The binder, a nanobody, covers a patch formed by one helical stretch, neighbouring loops and the proline-rich tail of the target sequence. That target is an AbiEi antitoxin C-terminal domain-containing protein from Trueperella, possibly just one domain of it.

Target sequence: MTLHIYQPQSLAEHHEARTLAGAGLMIDIGDIGYVGVDLCKTPESRAQLLAMRKPGKAFVRESALFIHTGWHTPQLQEQVDAVPASSIPGTDLTEVGGKFVTTLERTAIDLMANREDSVELLCLLVRAGTSVAAIEQRAYQLSTHGITRVREILTQLPRELGQPLSPSP

Starting nanobody: QVQLVESGGGLVQAGDSLRLSCAASGRTDSILVMGWFRQAPGKERERVASIFTRIGLTDYADSVKGRFTISRDNAKRTLYLQMNTLKPEDTAVYYCAALTVSLQRYWGQGTQVTVSS

The two are predicted to dock like this:
């Protein structure tokens, strides 16, 4: 699969690209350029996009979140979070589009250690295929940075978290 | 406890626009997701749109995509639903809803929207 990268060549083209990104039609990937949102609909396409910046690495934290869920901040390429795959236990890695990415569970744990809005991000990861129970099980097997805070948050969360807003009481 | 009060409903013609508001009060700091639901006579209540309160991610029912926009004013603790290109099929009582991190659900009393042809 070949990604088509748009690189503005003038101030006018740059302005148009920023306008399209602000409208949600393109993704700003920093010095690489812009990519149409329609080319980033799958986890595989998102992993391939980030691998253009950081080839041969495992994606973690916010970059793994983007790969799994499609959610991103405006400065995604300034903060491509990638590490050597050998630095992550094999049980915490999966392959997406031929690229190493932390599992949904490890991604949730890493984000919870470092972010105030982590419960909402955890909901996105649950919708992508994990559960509070699975995340909690993995958190009790790890001794990574911030794990005590992660475990404290998890003990306060209902097991059914991540369900959409229901019409019935 | 959370209290939700809707406003902005009314009678409009097909093709018109209308903006609903929902004022939230009480213990609003624990709200995870807010949304709009609607119920037409003889039908089940259905989700129209929802928004995560901190990250701002939205979701819409297929029947309203491109016509309705959910938004929130964090400073005023107010949820909005902008409804454009209204159709008679949009006629319903519209309810504001909130879901907390403990999965407690709160509902407003509803506001009637009637779209005539």
């Amino acid at each position: 699969m070949t990604l088509h990268i748009y690189q503005p060549q003038s101030l006018a083209e740059h302005h148009e690209a920023r306008t399209l990104a602000g409208a949600g039609l393109m993704i700003d990937i920093g010095d690489i350029g812009y990519v149409g949102v329609d080319l980033c609909k799958t986890p595989e396409s998102r992993a391939q996009l980030l691998a253009m910046r950081k080839p041969g690495k495992a994606f973690v934290r916010e970059s793994a979140l983007f790969i799994h869920t499609g959610w991103h901040t405006p400065q995604l390429q300034e903060q491509v979070d990638a590490v050597p795959a050998s630095s992550i236990p094999g049980t915490d890695l999966t392959e997406v589009g031929g690229k190493f990415v932390t599992t949904l569970e490890r991604t949730a744990i890493d984000l919870m250690a470092n972010r105030e809005d982590s419960v909402e991000l955890l909901c996105l990861l649950v919708r992508a295929g994990t559960s509070v129970a699975a995340i909690e099980q993995r958190a009790y097997q790890l001794s990574t940075h911030g794990i005590t805070r992660v475990r404290e948050i998890l003990t306060q969360l209902p097991r059914e978290l991540g369900q959409p807003l229901s019409p019935s009481p | 406890q959370v209290q939700l009060v809707e406003s902005g409903g009314g009678l409009v013609q097909a093709g018109d626009s209308l903006r609903l508001s929902c004022a939230a009060s009480g213990r609003t700091d624990s709200i995870l997701v807010m949304g709009w639901f609607r119920q037409a006579p003889g039908k089940e209540r259905e989700r129209v749109a929802s928004i995560f309160t901190r990250i701002g991610l939205t979701d819409y029912a297929d029947s309203v995509k491109g016509r309705f926009t959910i938004s929130r004013d964090n400073a005023k603790r107010t949820l909005y639903l902008q409804m454009n290109t209204l159709k008679p099929e949009d006629t319903a009582v519209y309810y504001c809803a909130a879901l907390t991190v403990s999965l407690q659900r709160y509902w407003g009393q509803g506001t009637q929207v009637t779209v005539s042809s």

Numbering is sequential along each chain and follows no antibody scheme. All structures here, and all verdicts on binding, are computed rather than measured. Each candidate is made from and compared with the current lead, initially the starting nanobody.

## Candidate 1: M34V

Q: In the binder's CDR1, M34 only grazes target L165. What does M34V do?

A: Predicted affinity is much lower, and the edit is dropped. No reliable binding pose emerges. So faint a contact does not explain this; methionine may instead support the nanobody's own fold.

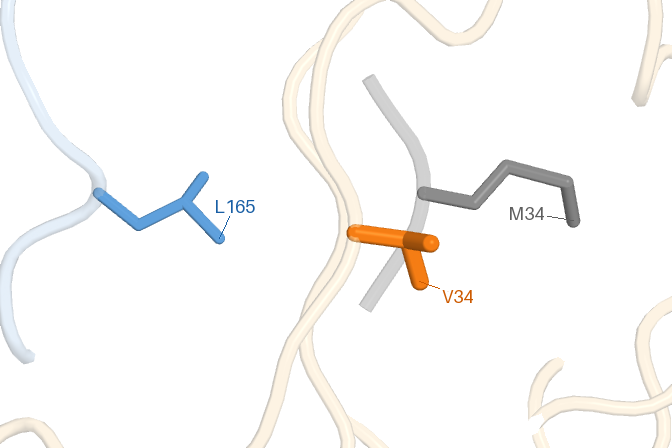
M34V beside target L165, with the old side chain gray, the new one orange and the target's residues blue. In every panel, a dashed line is a polar contact in that particular model; some don't hold up in repeat predictions, and the text doesn't count them.

## Candidate 2: I55H

Q: I55 in CDR2 rests against target W71, D117, E120, L121 and L124, with a backbone hydrogen bond to E120. How does I55H fare?

A: It is expected to be a far weaker binder and is discarded. Its placement becomes uncertain, perhaps because polar histidine suits the greasy tryptophan and leucines poorly.

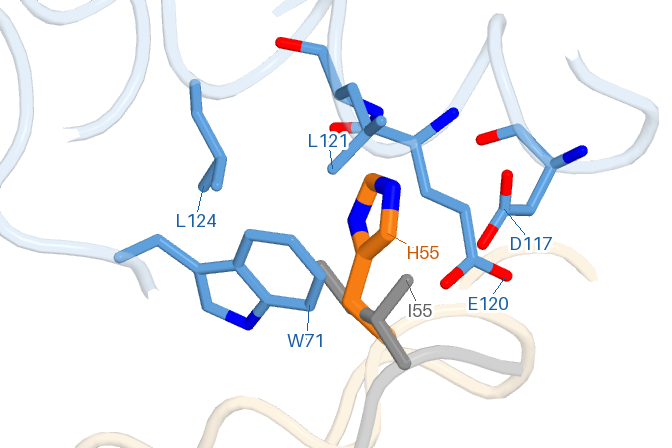
I55H, overlaid on the earlier design's pose, with target W71, D117, E120, L121 and L124.

## Candidate 3: L103V

Q: L103 in CDR3 lies against target P158 and E160. What follows from L103V?

A: The edit is predicted to impair binding severely, so L103 stays. There is no dependable pose to inspect, but valine may be too short to reach this loop well.

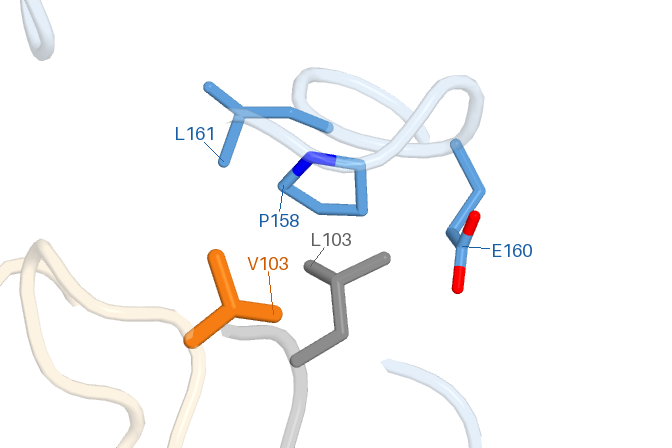
L103V with target P158, E160 and L161.

## Candidate 4: S50E+T53K

Q: In CDR2, S50 has no steady target contact, while T53 hydrogen-bonds to target E120. What does S50E+T53K do?

A: Predicted affinity is higher, and this becomes the current lead. E50 forms a salt bridge with target R127 and a hydrogen bond to the backbone of target L165, whereas K53 merely brushes E120. The acid's new partners offer a plausible reason, though this candidate alone cannot separate the edits.

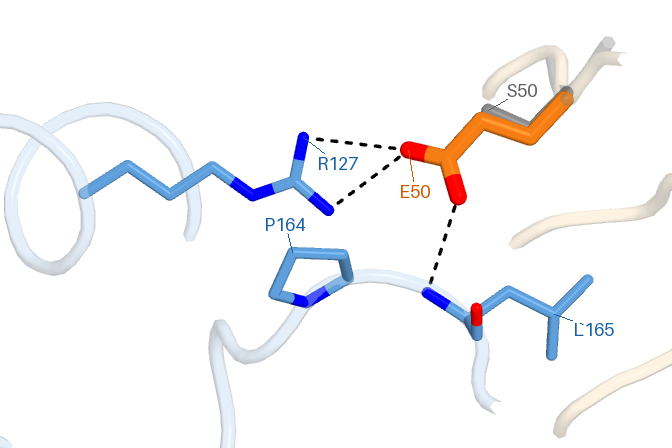
S50E with target R127, P164 and L165.

## Candidate 5: L32W

Q: L32 in CDR1 sits against target E120 and C123. What is the effect of L32W?

A: A much weaker binder is expected, and the current lead stands. The complex cannot be modelled with confidence. The bulky ring may be hard to accommodate in this particular design, but no contacts are available to confirm that.

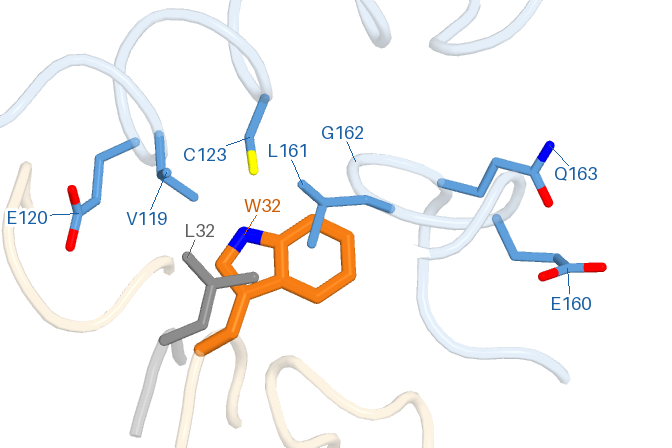
L32W with target residues including E120, C123, L161 and G162.

## Candidate 6: L57V

Q: L57 in CDR2 touches target L124. How does L57V compare?

A: It is predicted to improve binding and is carried forward. V57 keeps the L124 contact and also meets target W71. The compact side chain may let CDR2 settle more snugly on this hydrophobic patch.

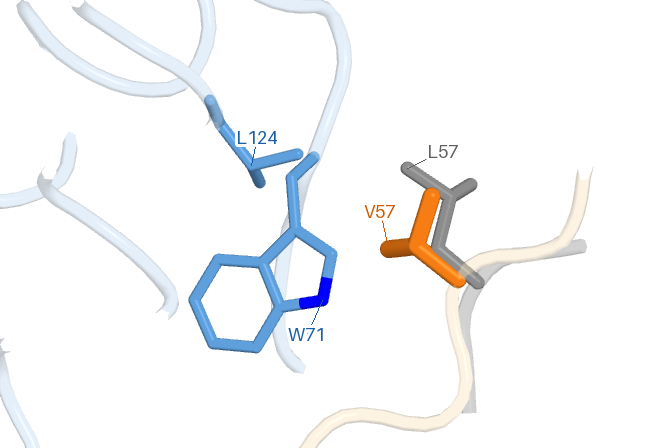
L57V with target W71 and L124.

## Candidate 7: E50S

Q: Binder E50 pairs with target R127 and hydrogen-bonds to the backbone of L165. What happens when E50S restores serine?

A: Predicted affinity is far lower, so E50 is retained. No trustworthy pose remains. Because K53 is still present, this isolates the glutamate and suggests that its polar contacts anchor the current lead.

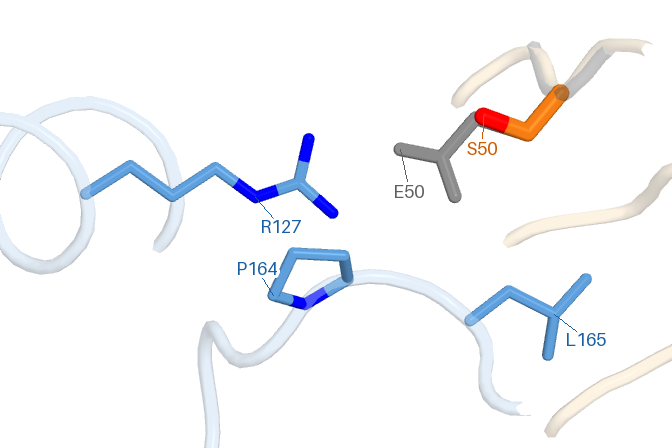
E50S, overlaid on the earlier design's pose, with target R127, P164 and L165.

## Candidate 8: K53R+L103R

Q: Binder K53 grazes target E120, and L103 now lies against target P158, E160 and L161. What does K53R+L103R do?

A: This candidate is expected to be a weaker binder and is set aside. R53 still only grazes E120. R103 touches P158 and E160 and gains a salt bridge to E160, but loses L161. The charge pair may not repay the lost hydrophobic contact, although either edit could be responsible on this evidence.

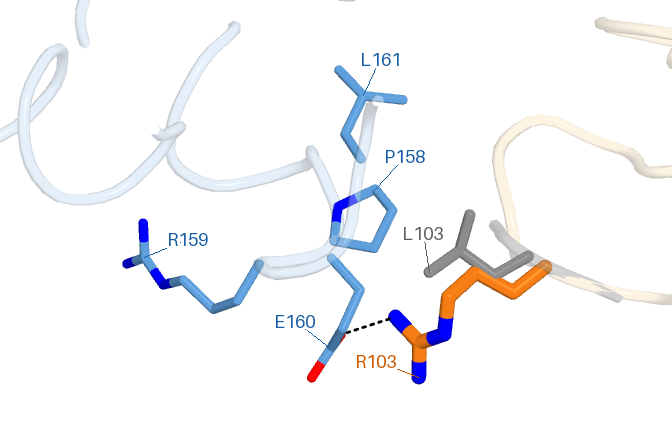
L103R with target P158, R159, E160 and L161.

## Candidate 9: K53R

Q: With binder K53 just brushing target E120, what does K53R do alone?

A: Predicted affinity is about unchanged, and the current lead keeps K53. Arginine makes the same marginal contact, which points to L103R as the likely source of the previous loss.

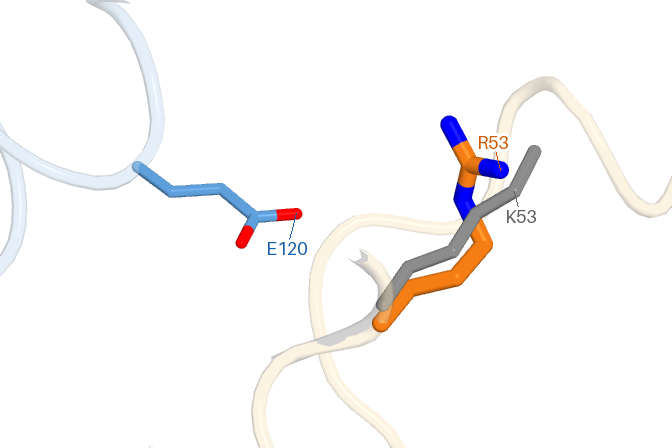
K53R with target E120.

## Candidate 10: F52H

Q: F52 in CDR2 lies across target E120, C123, L124 and R127. How does F52H fare?

A: Binding is predicted to be badly impaired, so F52 remains. The nanobody has no convincing placement. A smaller, more polar ring probably cannot replace phenylalanine on this face of the helix.

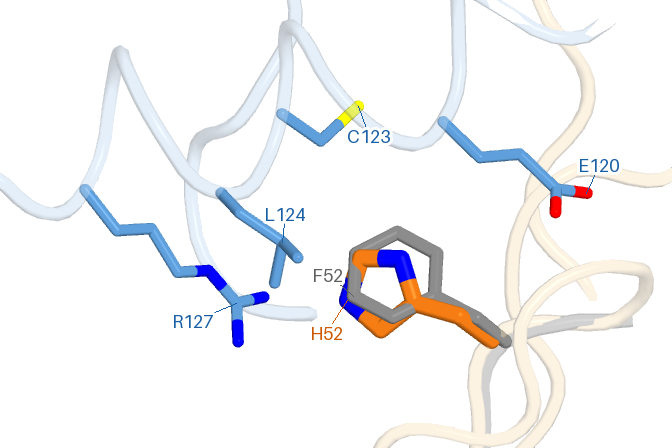
F52H with target E120, C123, L124 and R127.

## Candidate 11: A97R

Q: A97, at the start of CDR3, hardly reaches target L165. What comes of A97R?

A: The result is expected to be a much weaker binder and is not kept. Its pose is unresolved. A long, charged side chain may crowd the surface where the target's tail lies or disturb the nanobody itself.

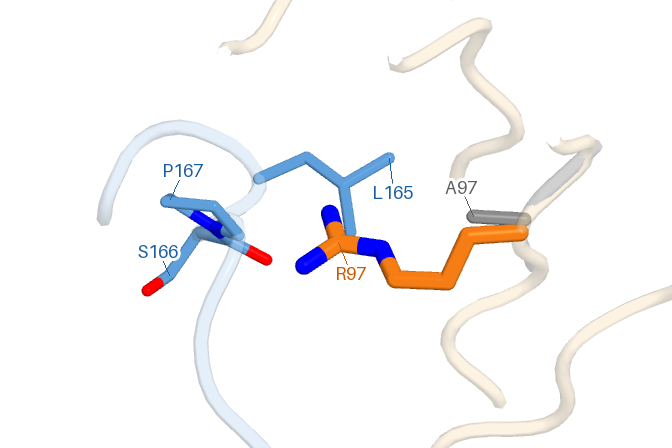
A97R, overlaid on the earlier design's pose, with target L165, S166 and P167.

## Candidate 12: V57I+L103T

Q: Binder V57 touches target W71 and L124, while L103 touches target P158, E160 and L161. What does V57I+L103T do?

A: Predicted affinity is much lower, and neither edit is adopted. I57 keeps valine's partners, while T103 holds P158 and E160 but loses L161. A short, polar residue at 103 is the likelier cause given the other substitutions there, but the edits are not tested separately.

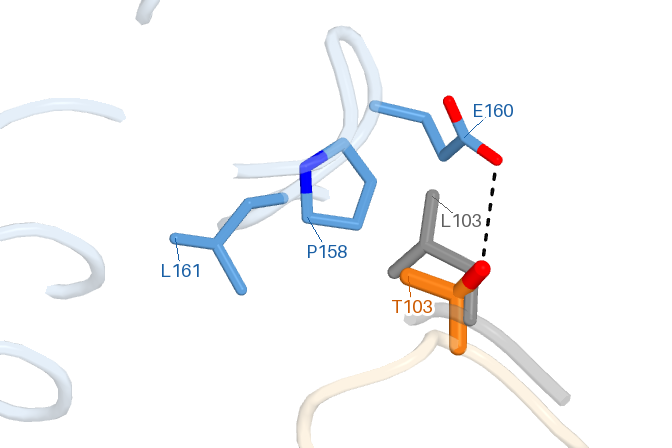
L103T with target P158, E160 and L161.

## Candidate 13: E50I+V101W

Q: Binder E50 bonds with target R127 and the L165 backbone, and V101 in CDR3 skims target V119, P158 and L161. How does E50I+V101W compare?

A: The pair is predicted to impair binding greatly and is dropped. No reliable complex emerges. Isoleucine cannot make glutamate's polar contacts, which fits the E50S result, though the bulk of W101 may also contribute.

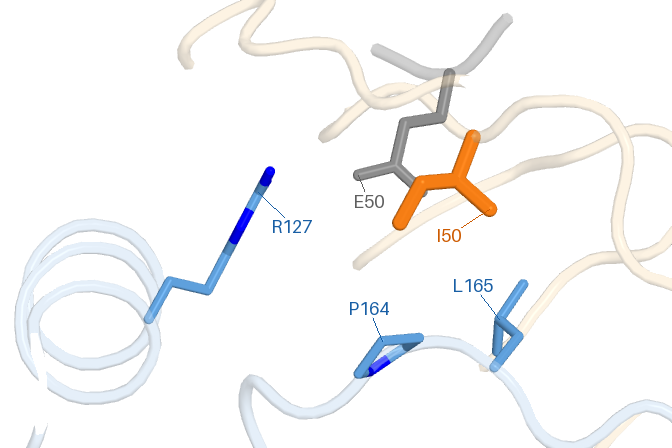
E50I with target R127, P164 and L165.

## Candidate 14: R105G

Q: R105 in CDR3 hydrogen-bonds to target S166 and the S168 backbone, and rests on P169. What follows from R105G?

A: Predicted binding is essentially the same, and R105 stays. G105 has no steady target contact, while binder W107 picks up P169. That may compensate, or arginine's bonds to the tip of the tail may simply be worth little.

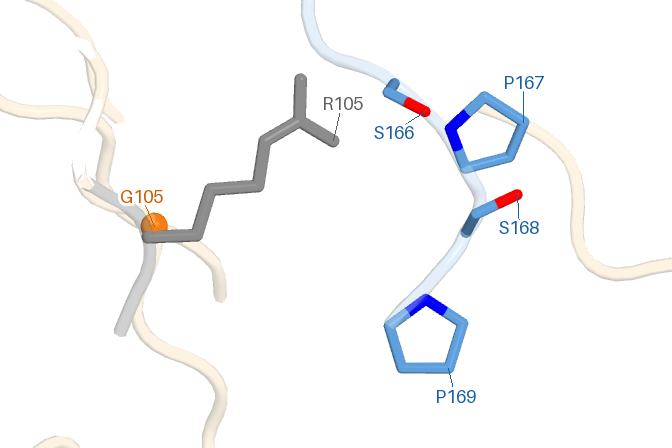
R105G with target S166, P167, S168 and P169.

## Candidate 15: L32W

Q: Binder L32 still sits against target E120 and C123. What does L32W do in the current lead?

A: This time a stronger binder is expected, and the edit is kept. W32 retains both contacts and reaches target L161 and G162, spanning helix and tail. Elsewhere, binder I55 gains a backbone hydrogen bond to target W71 but loses L124, and binder R105 settles against target S168.

Only L57V distinguishes this design from candidate 5. Valine may allow a slightly different seating that makes room for the ring, although the contacts do not establish how.

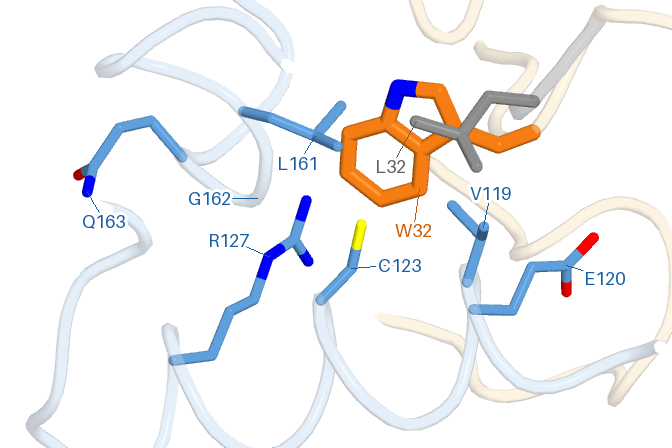
L32W with target residues including E120, C123, R127, L161 and G162.

## The resulting design

Candidate 15 is the best overall. It carries L32W+S50E+T53K+L57V, its interface is modelled with confidence, and its predicted affinity is far higher than the starting nanobody's.

Final sequence: QVQLVESGGGLVQAGDSLRLSCAASGRTDSIWVMGWFRQAPGKERERVAEIFKRIGVTDYADSVKGRFTISRDNAKRTLYLQMNTLKPEDTAVYYCAALTVSLQRYWGQGTQVTVSS

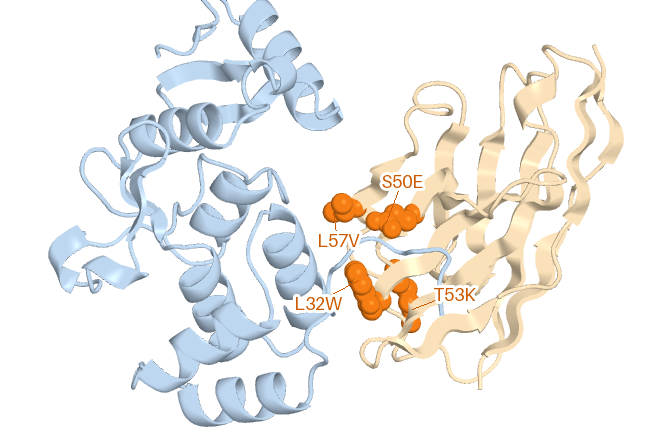
The whole final complex, with the target pale blue, the binder pale orange and the side chains that differ from the start as orange spheres.

## What this target wants

Around the target's helix and W71, the predictions favor hydrophobic binder side chains: phenylalanine at 52, isoleucine at 55 and compact valine at 57. Beside them they favor glutamate at 50, which links target R127 to the backbone of L165. Tryptophan at binder position 32 is favored with V57 present, but strongly disfavored with L57.

Along the target's tail, leucine is the best residue tried at binder position 103, against target P158, E160 and L161. Binder F37, R45, L99 and W107 cradle the target stretch from L165 to P167, though no edit tests them. Binder position 53 accepts lysine or arginine, and 105 tolerates even glycine.

The predictions argue against histidine at binder positions 52 or 55, removing the acid at 50, and shorter or charged residues at 103. They also disfavor M34V and A97R, so a position with little target contact is not necessarily free to change.